Scientist: The target is the glutaredoxin-like protein NrdH from Bacilli, with this sequence: MVTVFSKNNCMQCNMVKKWLADKAVQFKEINIDDEPQYIEQIKAMGFMAAPIIVKDEVSFSGFRPAELAKLV

The starting antibody Fv, numbered sequentially along each chain, is: VH: EVQLLESGGDLIQPGGSLRLSCAASGVAVSSNPMSWVRQAPGKGLEWVSIIDPPSETKYADSVKGRFTISRDNSKNTLYLQMHSLRAEDTAVYYCARFRLLSGLDVWGKGTTVTVSS VL: DIVMTQSPSFLSASVGDRVTITCRASQGVSDLLAWYQQKPGKAPKLLIQAATTLRSGVPSRFSGSGSGTEFTLTISSLQPEDFATYYCQQDRSYPWTFGQGTKVEIK

Folding the sequences together gives this model.
Amino acid sequence: MVTVFSKNNCMQCNMVKKWLADKAVQFKEINIDDEPQYIEQIKAMGFMAAPIIVKDEVSFSGFRPAELAKLV
Amino acid sequence: EVQLLESGGDLIQPGGSLRLSCAASGVAVSSNPMSWVRQAPGKGLEWVSIIDPPSETKYADSVKGRFTISRDNSKNTLYLQMHSLRAEDTAVYYCARFRLLSGLDVWGKGTTVTVSS
Amino acid sequence: DIVMTQSPSFLSASVGDRVTITCRASQGVSDLLAWYQQKPGKAPKLLIQAATTLRSGVPSRFSGSGSGTEFTLTISSLQPEDFATYYCQQDRSYPWTFGQGTKVEIK
């Protein structure tokens, strides 16, 4: 299961969600403005900005098509 | 295959110093948070310390000011420098990898520290 | 600190029994809870991540449930190899804390 950590008013978050939906990739969204309990762990992974995308050993931040392609 | 192997545990007197090492293979120690967890004889697990990318560190209150977590990326090795050791620091020390939403998903075999007069 | 309290601390059960271990957090931890299995003389092994997600390679007889402050690890049909001590652990807030452990003995 792909998890997307998002924020309000986040253009790249919307781009990631649209990309995944267009490819019929199922994902779980966690909006960290609503659920801030994940922020410490996100920072602990070295990620500084939403979106953060996680599946298995793959994790990255931002709208990155080369990384997103690994999820299909 | 990700593997972690601890070393450096020893018998030492109270007040002494010791450095533990955790050699990693199959994963870069710099790519994920790395943690030390200890277990006193016959007791449960106690989180000790963590180092995050790039180099943020956190410690349990019981070891703050006495223990320092660090890593050497060129050797792919995590360290725990221990000073002012006490009898209550006697434990098996494990290194472990943390991943977001996974917890501590890879553990080493442990190395034993005994602090005794 | 968030105190994690497991119940029971010790249990003895027969092969084939359904076993339930509970873990209570002194403050809400959402789903940021893991379960570990530790056999004598060995390192802990991750079983359940994010309260309910079974780690790859872990037998399907293990399951996790709960969120917030109340969590359950269930073994649907106890096997001889399940003799171990089980720990819950919250990773919501530093310091990360473990439950005191539940030792499961097979009769």

Colleague: All the structures and binding effects here are predictions from modelled interfaces, not measurements.

Scientist: What does heavy Asp52→Glu do? The aspartate, in CDR-H2, rests against target Ala44.

Colleague: The design ranks better than the start, so the mutation is kept. Glutamate still rests against Ala44, while light Leu32 loses touch with target Gln37. The longer side chain may sit more comfortably with the same charge, but the contacts don't explain the gain.

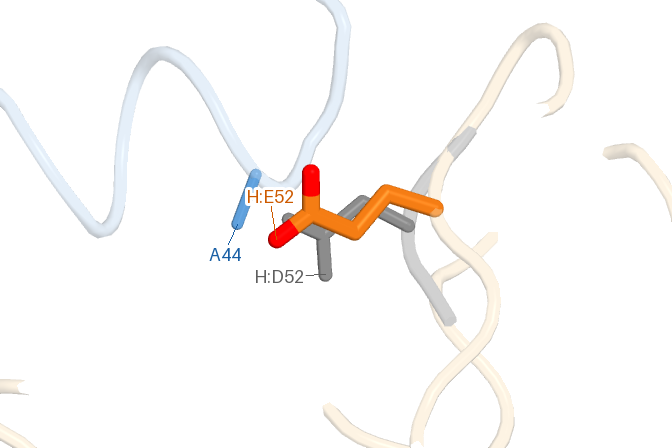
Heavy Asp52→Glu beside target Ala44, with the old side chain gray, the new one orange and target residues blue. Throughout, dashed lines are the polar contacts of just the one model drawn; some don't hold up in repeat predictions, and the text doesn't count them.

Scientist: In CDR-L1, light Leu32 lies against target Tyr38. How does Leu32→Phe fare?

Colleague: It scores far below the best design so far, and leucine stays. The ring reaches target Gln37, Tyr38 and Gln41, but its neighbours lose out. The backbone of heavy Leu101 no longer hydrogen-bonds to Gln41, light Ser30 loses its bond to Gln37, and light Asp31 stops packing against Tyr38. Phenylalanine probably fits poorly against this target helix, disturbing more than it adds.

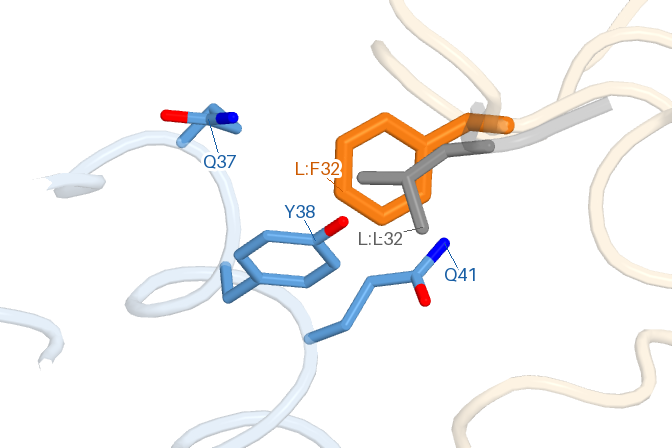
Light Leu32→Phe with target Gln37, Tyr38 and Gln41.

Scientist: Heavy Arg99, in CDR-H3, hydrogen-bonds to the backbone of target Glu57. What about Arg99→His?

Colleague: Predicted binding is greatly reduced, so the mutation is dropped. Histidine makes no lasting contact and the antibody shifts. Heavy Leu101 loses both its packing with target Tyr38 and its bond to Gln41, and the bond from light Ser30 to Gln37 goes too. Shorter and mostly uncharged, histidine seems a poor substitute for arginine beside the acidic loop holding target Asp56 and Glu57.

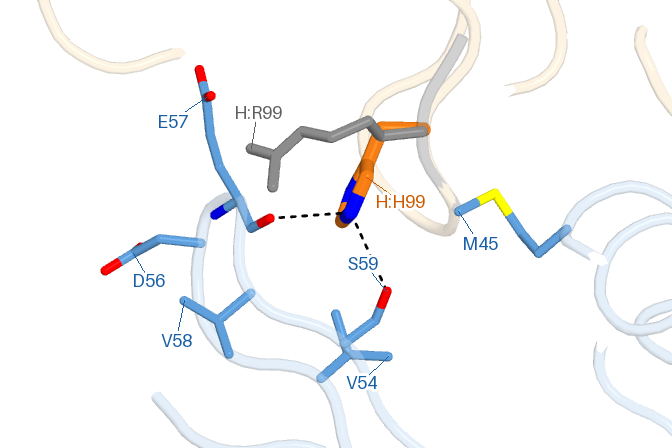
Heavy Arg99→His with target residues including Val54, Asp56 and Glu57.

Scientist: And light Ser93→Tyr? That serine, in CDR-L3, only grazes target Glu40.

Colleague: The mutation is predicted to be neutral and isn't kept. Tyrosine finds no consistent partner on the target. Elsewhere, light Leu32 picks up target Gln41, while light Ser30 loses its hydrogen bond to Gln37. Position 93 appears to lie at the rim, where a large ring has little to cover.

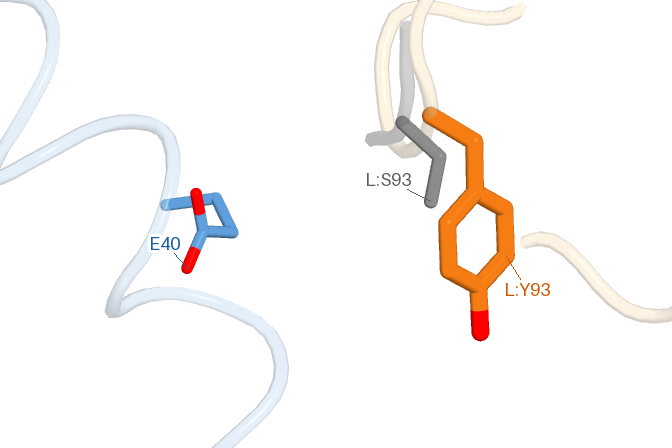
Light Ser93→Tyr near target Glu40.

Scientist: Heavy Pro54, in CDR-H2, has no persistent contact with the target. What happens with Pro54→Arg?

Colleague: The modelled interface improves, and this becomes the best design so far, together with heavy Glu52. Arginine lies against Gly46 and Met48, in the loop just past the target helix. Its long side chain probably extends the interface onto surface that proline couldn't reach. Removing proline may also give the binder's loop more freedom.

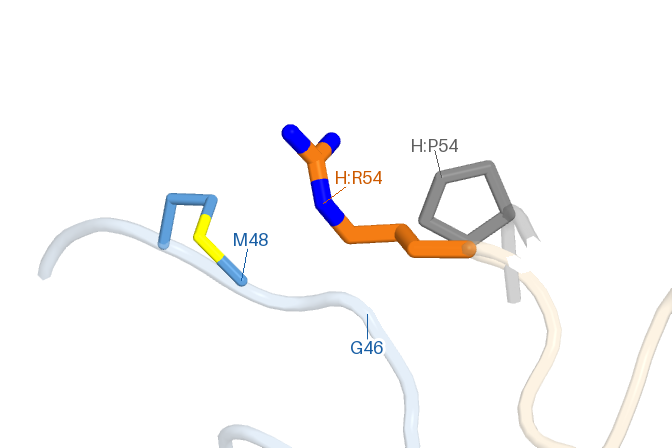
Heavy Pro54→Arg with target Gly46 and Met48.

Scientist: Light Ser30 both touches and hydrogen-bonds to target Gln37. How does Ser30→Ile compare?

Colleague: It ranks worse, so serine remains. Isoleucine contacts target Gln37 and Tyr38, but its side chain cannot hydrogen-bond. Light Asp31 also stops packing against Tyr38, and light Arg92 comes away from Gln37. A small polar residue seems to suit this edge better. The missing bond may not be the whole reason, since light Ser93→Tyr loses it without a net cost.

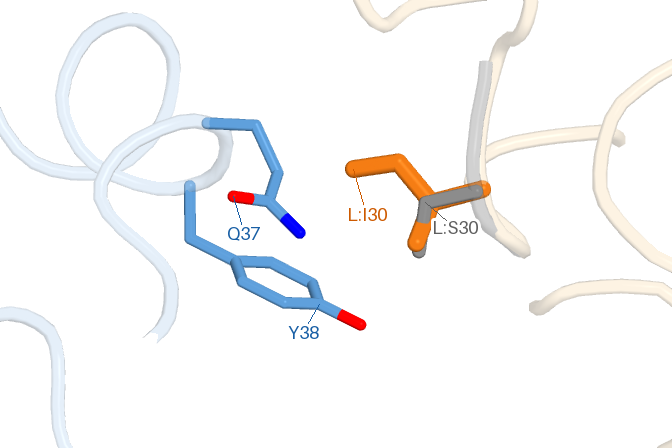
Light Ser30→Ile with target Gln37 and Tyr38.

Scientist: Heavy Leu100, in CDR-H3, nestles among target Phe5, Gln41, Ile42, Met45, Phe47 and Val54. What comes of Leu100→Tyr?

Colleague: That is predicted to be strongly deleterious and isn't carried forward. The complex has no reliable modelled arrangement, so I can't assign contacts to the tyrosine. Leucine occupies a largely hydrophobic pocket between the target's helix and strands. A bigger, rigid ring tipped with a hydroxyl plausibly mismatches both its shape and its chemistry.

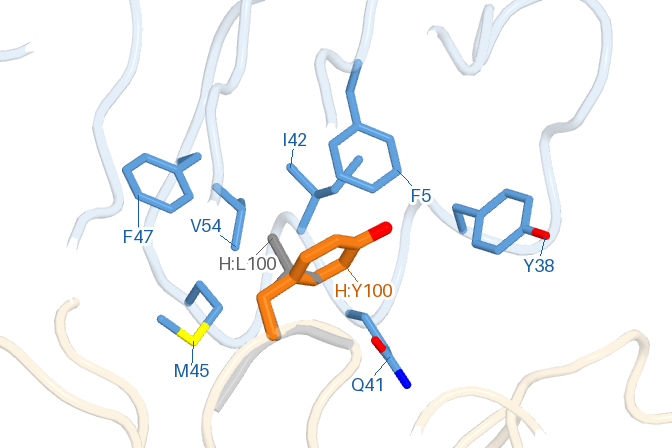
Heavy Leu100→Tyr with target residues including Phe5, Ile42, Met45, Phe47 and Val54.

Scientist: What about light Tyr94→Leu, where the tyrosine brushes target Glu40 and Ala44?

Colleague: Predicted binding is essentially unchanged, and tyrosine stays. Leucine's backbone forms a hydrogen bond to Glu40, but that brings no clear advantage. An exposed bond may do little more than replace one to water, and the original ring seems to contribute little.

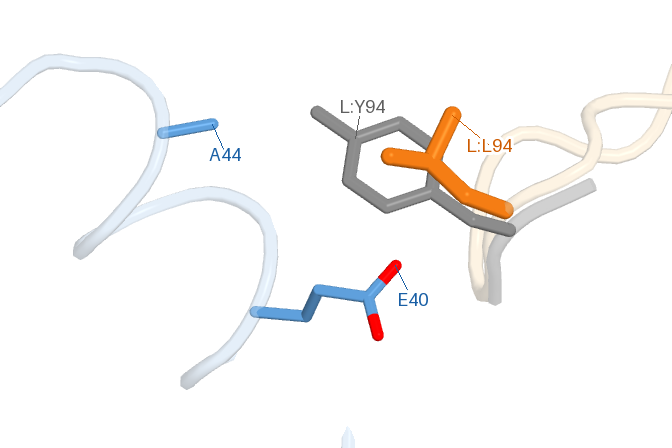
Light Tyr94→Leu near target Glu40 and Ala44.

Scientist: Back at light Ser93, with its faint contact to target Glu40, what does Ser93→Lys do?

Colleague: It scores level with the best design so far and is set aside. Lysine could in principle pair with the glutamate, but it makes no stable contact with the target. Opposite charges being nearby doesn't guarantee a salt bridge, particularly when a flexible side chain can stay in solvent.

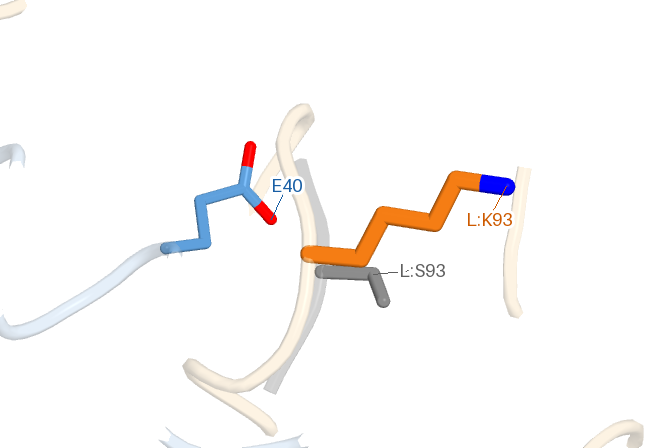
Light Ser93→Lys near target Glu40.

Scientist: Heavy Pro33, in CDR-H1, sits against target Ala44 and Met45. How does Pro33→Tyr turn out?

Colleague: The modelled interface deteriorates sharply, so proline is retained. Tyrosine keeps those contacts, touches target Gln41 and hydrogen-bonds to its backbone. Heavy Arg54 gains target Ala44, and light Asp31 bonds to Gln37, though it also approaches the like-charged target Glu35. Meanwhile CDR-H3 loosens: heavy Phe98 leaves Met45, heavy Leu100 leaves target Val54, and heavy Leu101 loses its backbone bond to Gln41. The bulky ring probably gains its contacts at the expense of more valuable ones in the core.

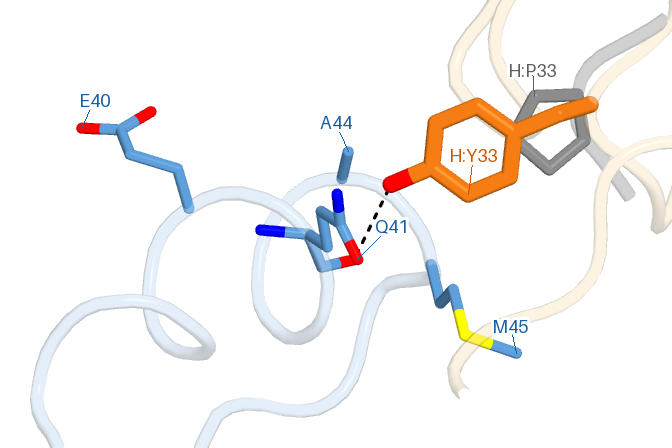
Heavy Pro33→Tyr, with the old binder laid onto the new pose, beside target Glu40, Gln41, Ala44 and Met45.

Scientist: Heavy Pro53, in CDR-H2, leans on target Met45. What is the effect of Pro53→Val?

Colleague: It is predicted to be beneficial, and joins heavy Glu52 and Arg54 in the best design so far. Valine keeps the Met45 contact, adds target Gly46 and forms a backbone-to-backbone hydrogen bond with target Ala44. Light Leu32 also regains Gln37. Unlike proline, valine has a backbone NH to donate, which likely lets it engage the end of the helix while still offering a compact hydrophobic side chain.

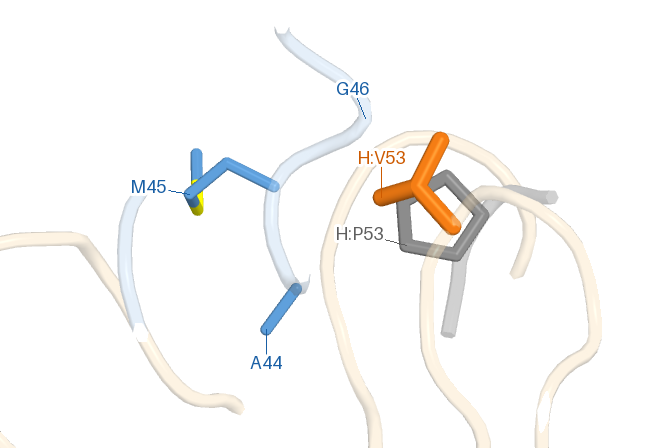
Heavy Pro53→Val with target Ala44, Met45 and Gly46.

Scientist: And heavy Asn32→Tyr? The asparagine makes only glancing contact with target Met45.

Colleague: The design ranks about the same, so asparagine stays. Tyrosine settles against Met45, but heavy Phe98 loses its own contact with that methionine. It looks like one aromatic ring standing in for another, with no net gain.

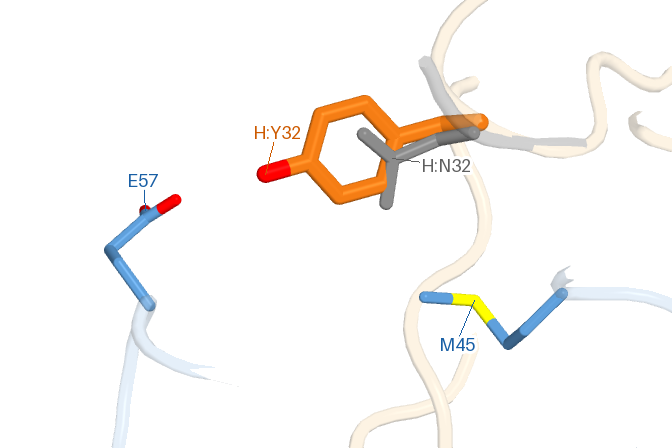
Heavy Asn32→Tyr with target Met45 and Glu57.

Scientist: Light Leu32 now lies against both target Gln37 and Tyr38. What happens with Leu32→Ser?

Colleague: It ranks far worse and is discarded. Serine gives up that packing and just skims target Gln41. Heavy Arg99 loses a salt bridge to target Glu57, and heavy Leu101 again loses its backbone bond to Gln41. Taken with the phenylalanine result, this suggests the site needs a medium-sized hydrophobic side chain, which may also help hold CDR-H3 in place.

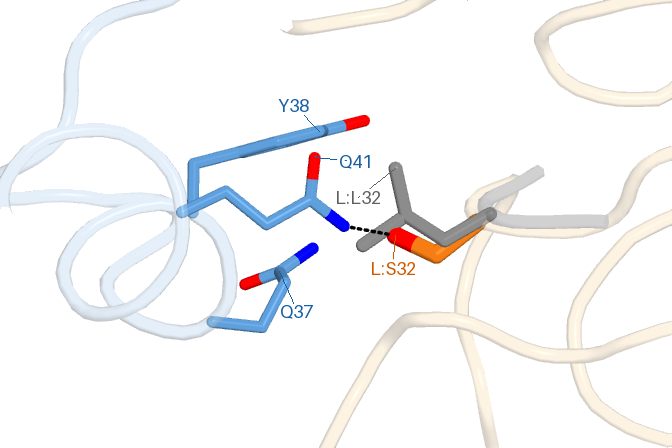
Light Leu32→Ser with target Gln37, Tyr38 and Gln41.

Scientist: What about heavy Leu100→Gln? Here the leucine contacts target Phe5, Gln41, Ile42, Met45 and Val54.

Colleague: It scores well below the best design so far, a large drop, and leucine is kept. Glutamine hydrogen-bonds to the backbone of target Asp56 but makes none of leucine's pocket contacts. Its size is similar, so polarity is the likely problem, since burying an amide among hydrophobic groups is costly. Together with the tyrosine result, that points to a pocket favoring a nonpolar side chain of leucine's shape.

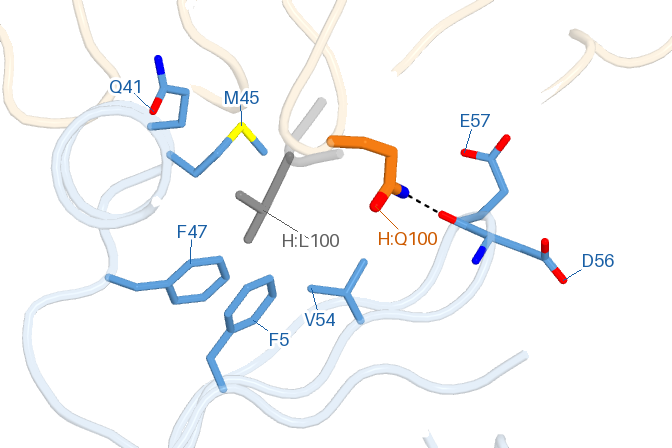
Heavy Leu100→Gln with target residues including Phe5, Met45, Val54 and Asp56.

Scientist: Light Tyr94 still lightly touches target Glu40 and Ala44. How does Tyr94→Phe fare?

Colleague: The prediction is neutral, and the mutation isn't adopted. Phenylalanine has only a marginal contact with Glu40. As leucine is tolerated too, neither the hydroxyl nor the ring appears important here.

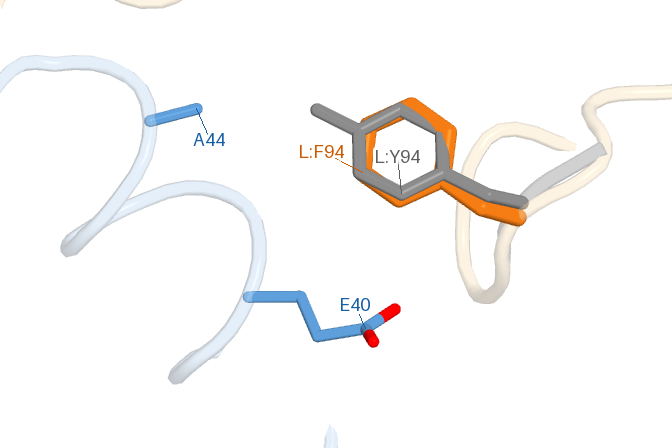
Light Tyr94→Phe near target Glu40 and Ala44.

Scientist: And light Ser93→Ala, at the serine that skirts target Glu40?

Colleague: The modelled interface is no better or worse, so serine remains. Alanine has no regular contact with the target. Small, aromatic and positively charged replacements all give the same result, as expected of a side chain mostly outside the interface.

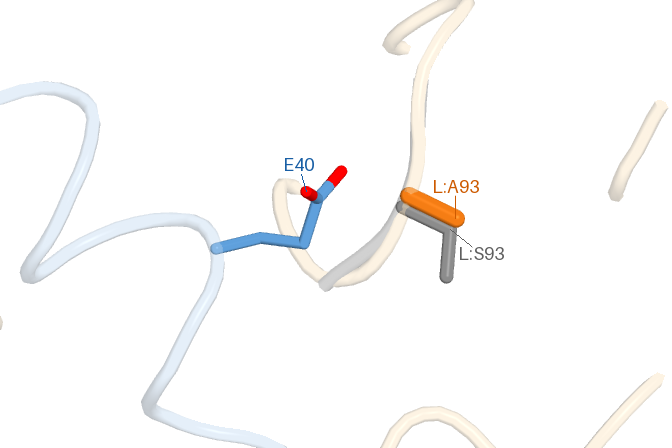
Light Ser93→Ala near target Glu40.

Scientist: Which design is best overall?

Colleague: The one carrying heavy Asp52→Glu + Pro53→Val + Pro54→Arg, all in CDR-H2. It ranks far better than the start, and its interface is predicted with confidence. In this model heavy Arg54 also hydrogen-bonds to the backbone of target Gly46. The sequence is: VH: EVQLLESGGDLIQPGGSLRLSCAASGVAVSSNPMSWVRQAPGKGLEWVSIIEVRSETKYADSVKGRFTISRDNSKNTLYLQMHSLRAEDTAVYYCARFRLLSGLDVWGKGTTVTVSS VL: DIVMTQSPSFLSASVGDRVTITCRASQGVSDLLAWYQQKPGKAPKLLIQAATTLRSGVPSRFSGSGSGTEFTLTISSLQPEDFATYYCQQDRSYPWTFGQGTKVEIK

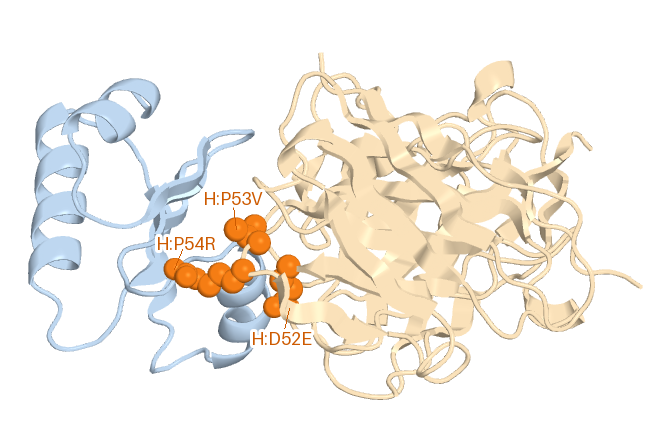
The whole final complex, with the target pale blue, the binder pale orange and side chains that differ from the start as orange spheres.

Scientist: So what does this target want from a binder?

Colleague: The predictions favor leucine at heavy 100, filling the pocket around target Phe5, Ile42, Met45 and Val54. Beside it, heavy Leu101 covers target Thr3, Phe5 and Tyr38 and bonds through its backbone to Gln41. The acidic loop around target Asp56 and Glu57 suits long, positive side chains, with heavy Arg97 and Arg99 both forming salt bridges to Glu57.

Along the target helix, they favor a close fit: small, polar serine at light 30, medium-sized hydrophobic leucine at light 32 and compact proline at heavy 33. The predicted gains come around target Ala44 to Met48, from glutamate at heavy 52, a compact hydrophobic residue with a free backbone NH at heavy 53, and arginine's reach at heavy 54.

They argue against bulky rings at heavy 33, heavy 100 and light 32, polar replacements at the latter two, histidine at heavy 99 and isoleucine at light 30. The mutations tried at light 93, light 94 and heavy 32 make little difference. New contacts are favored where they extend the interface and leave the existing core intact.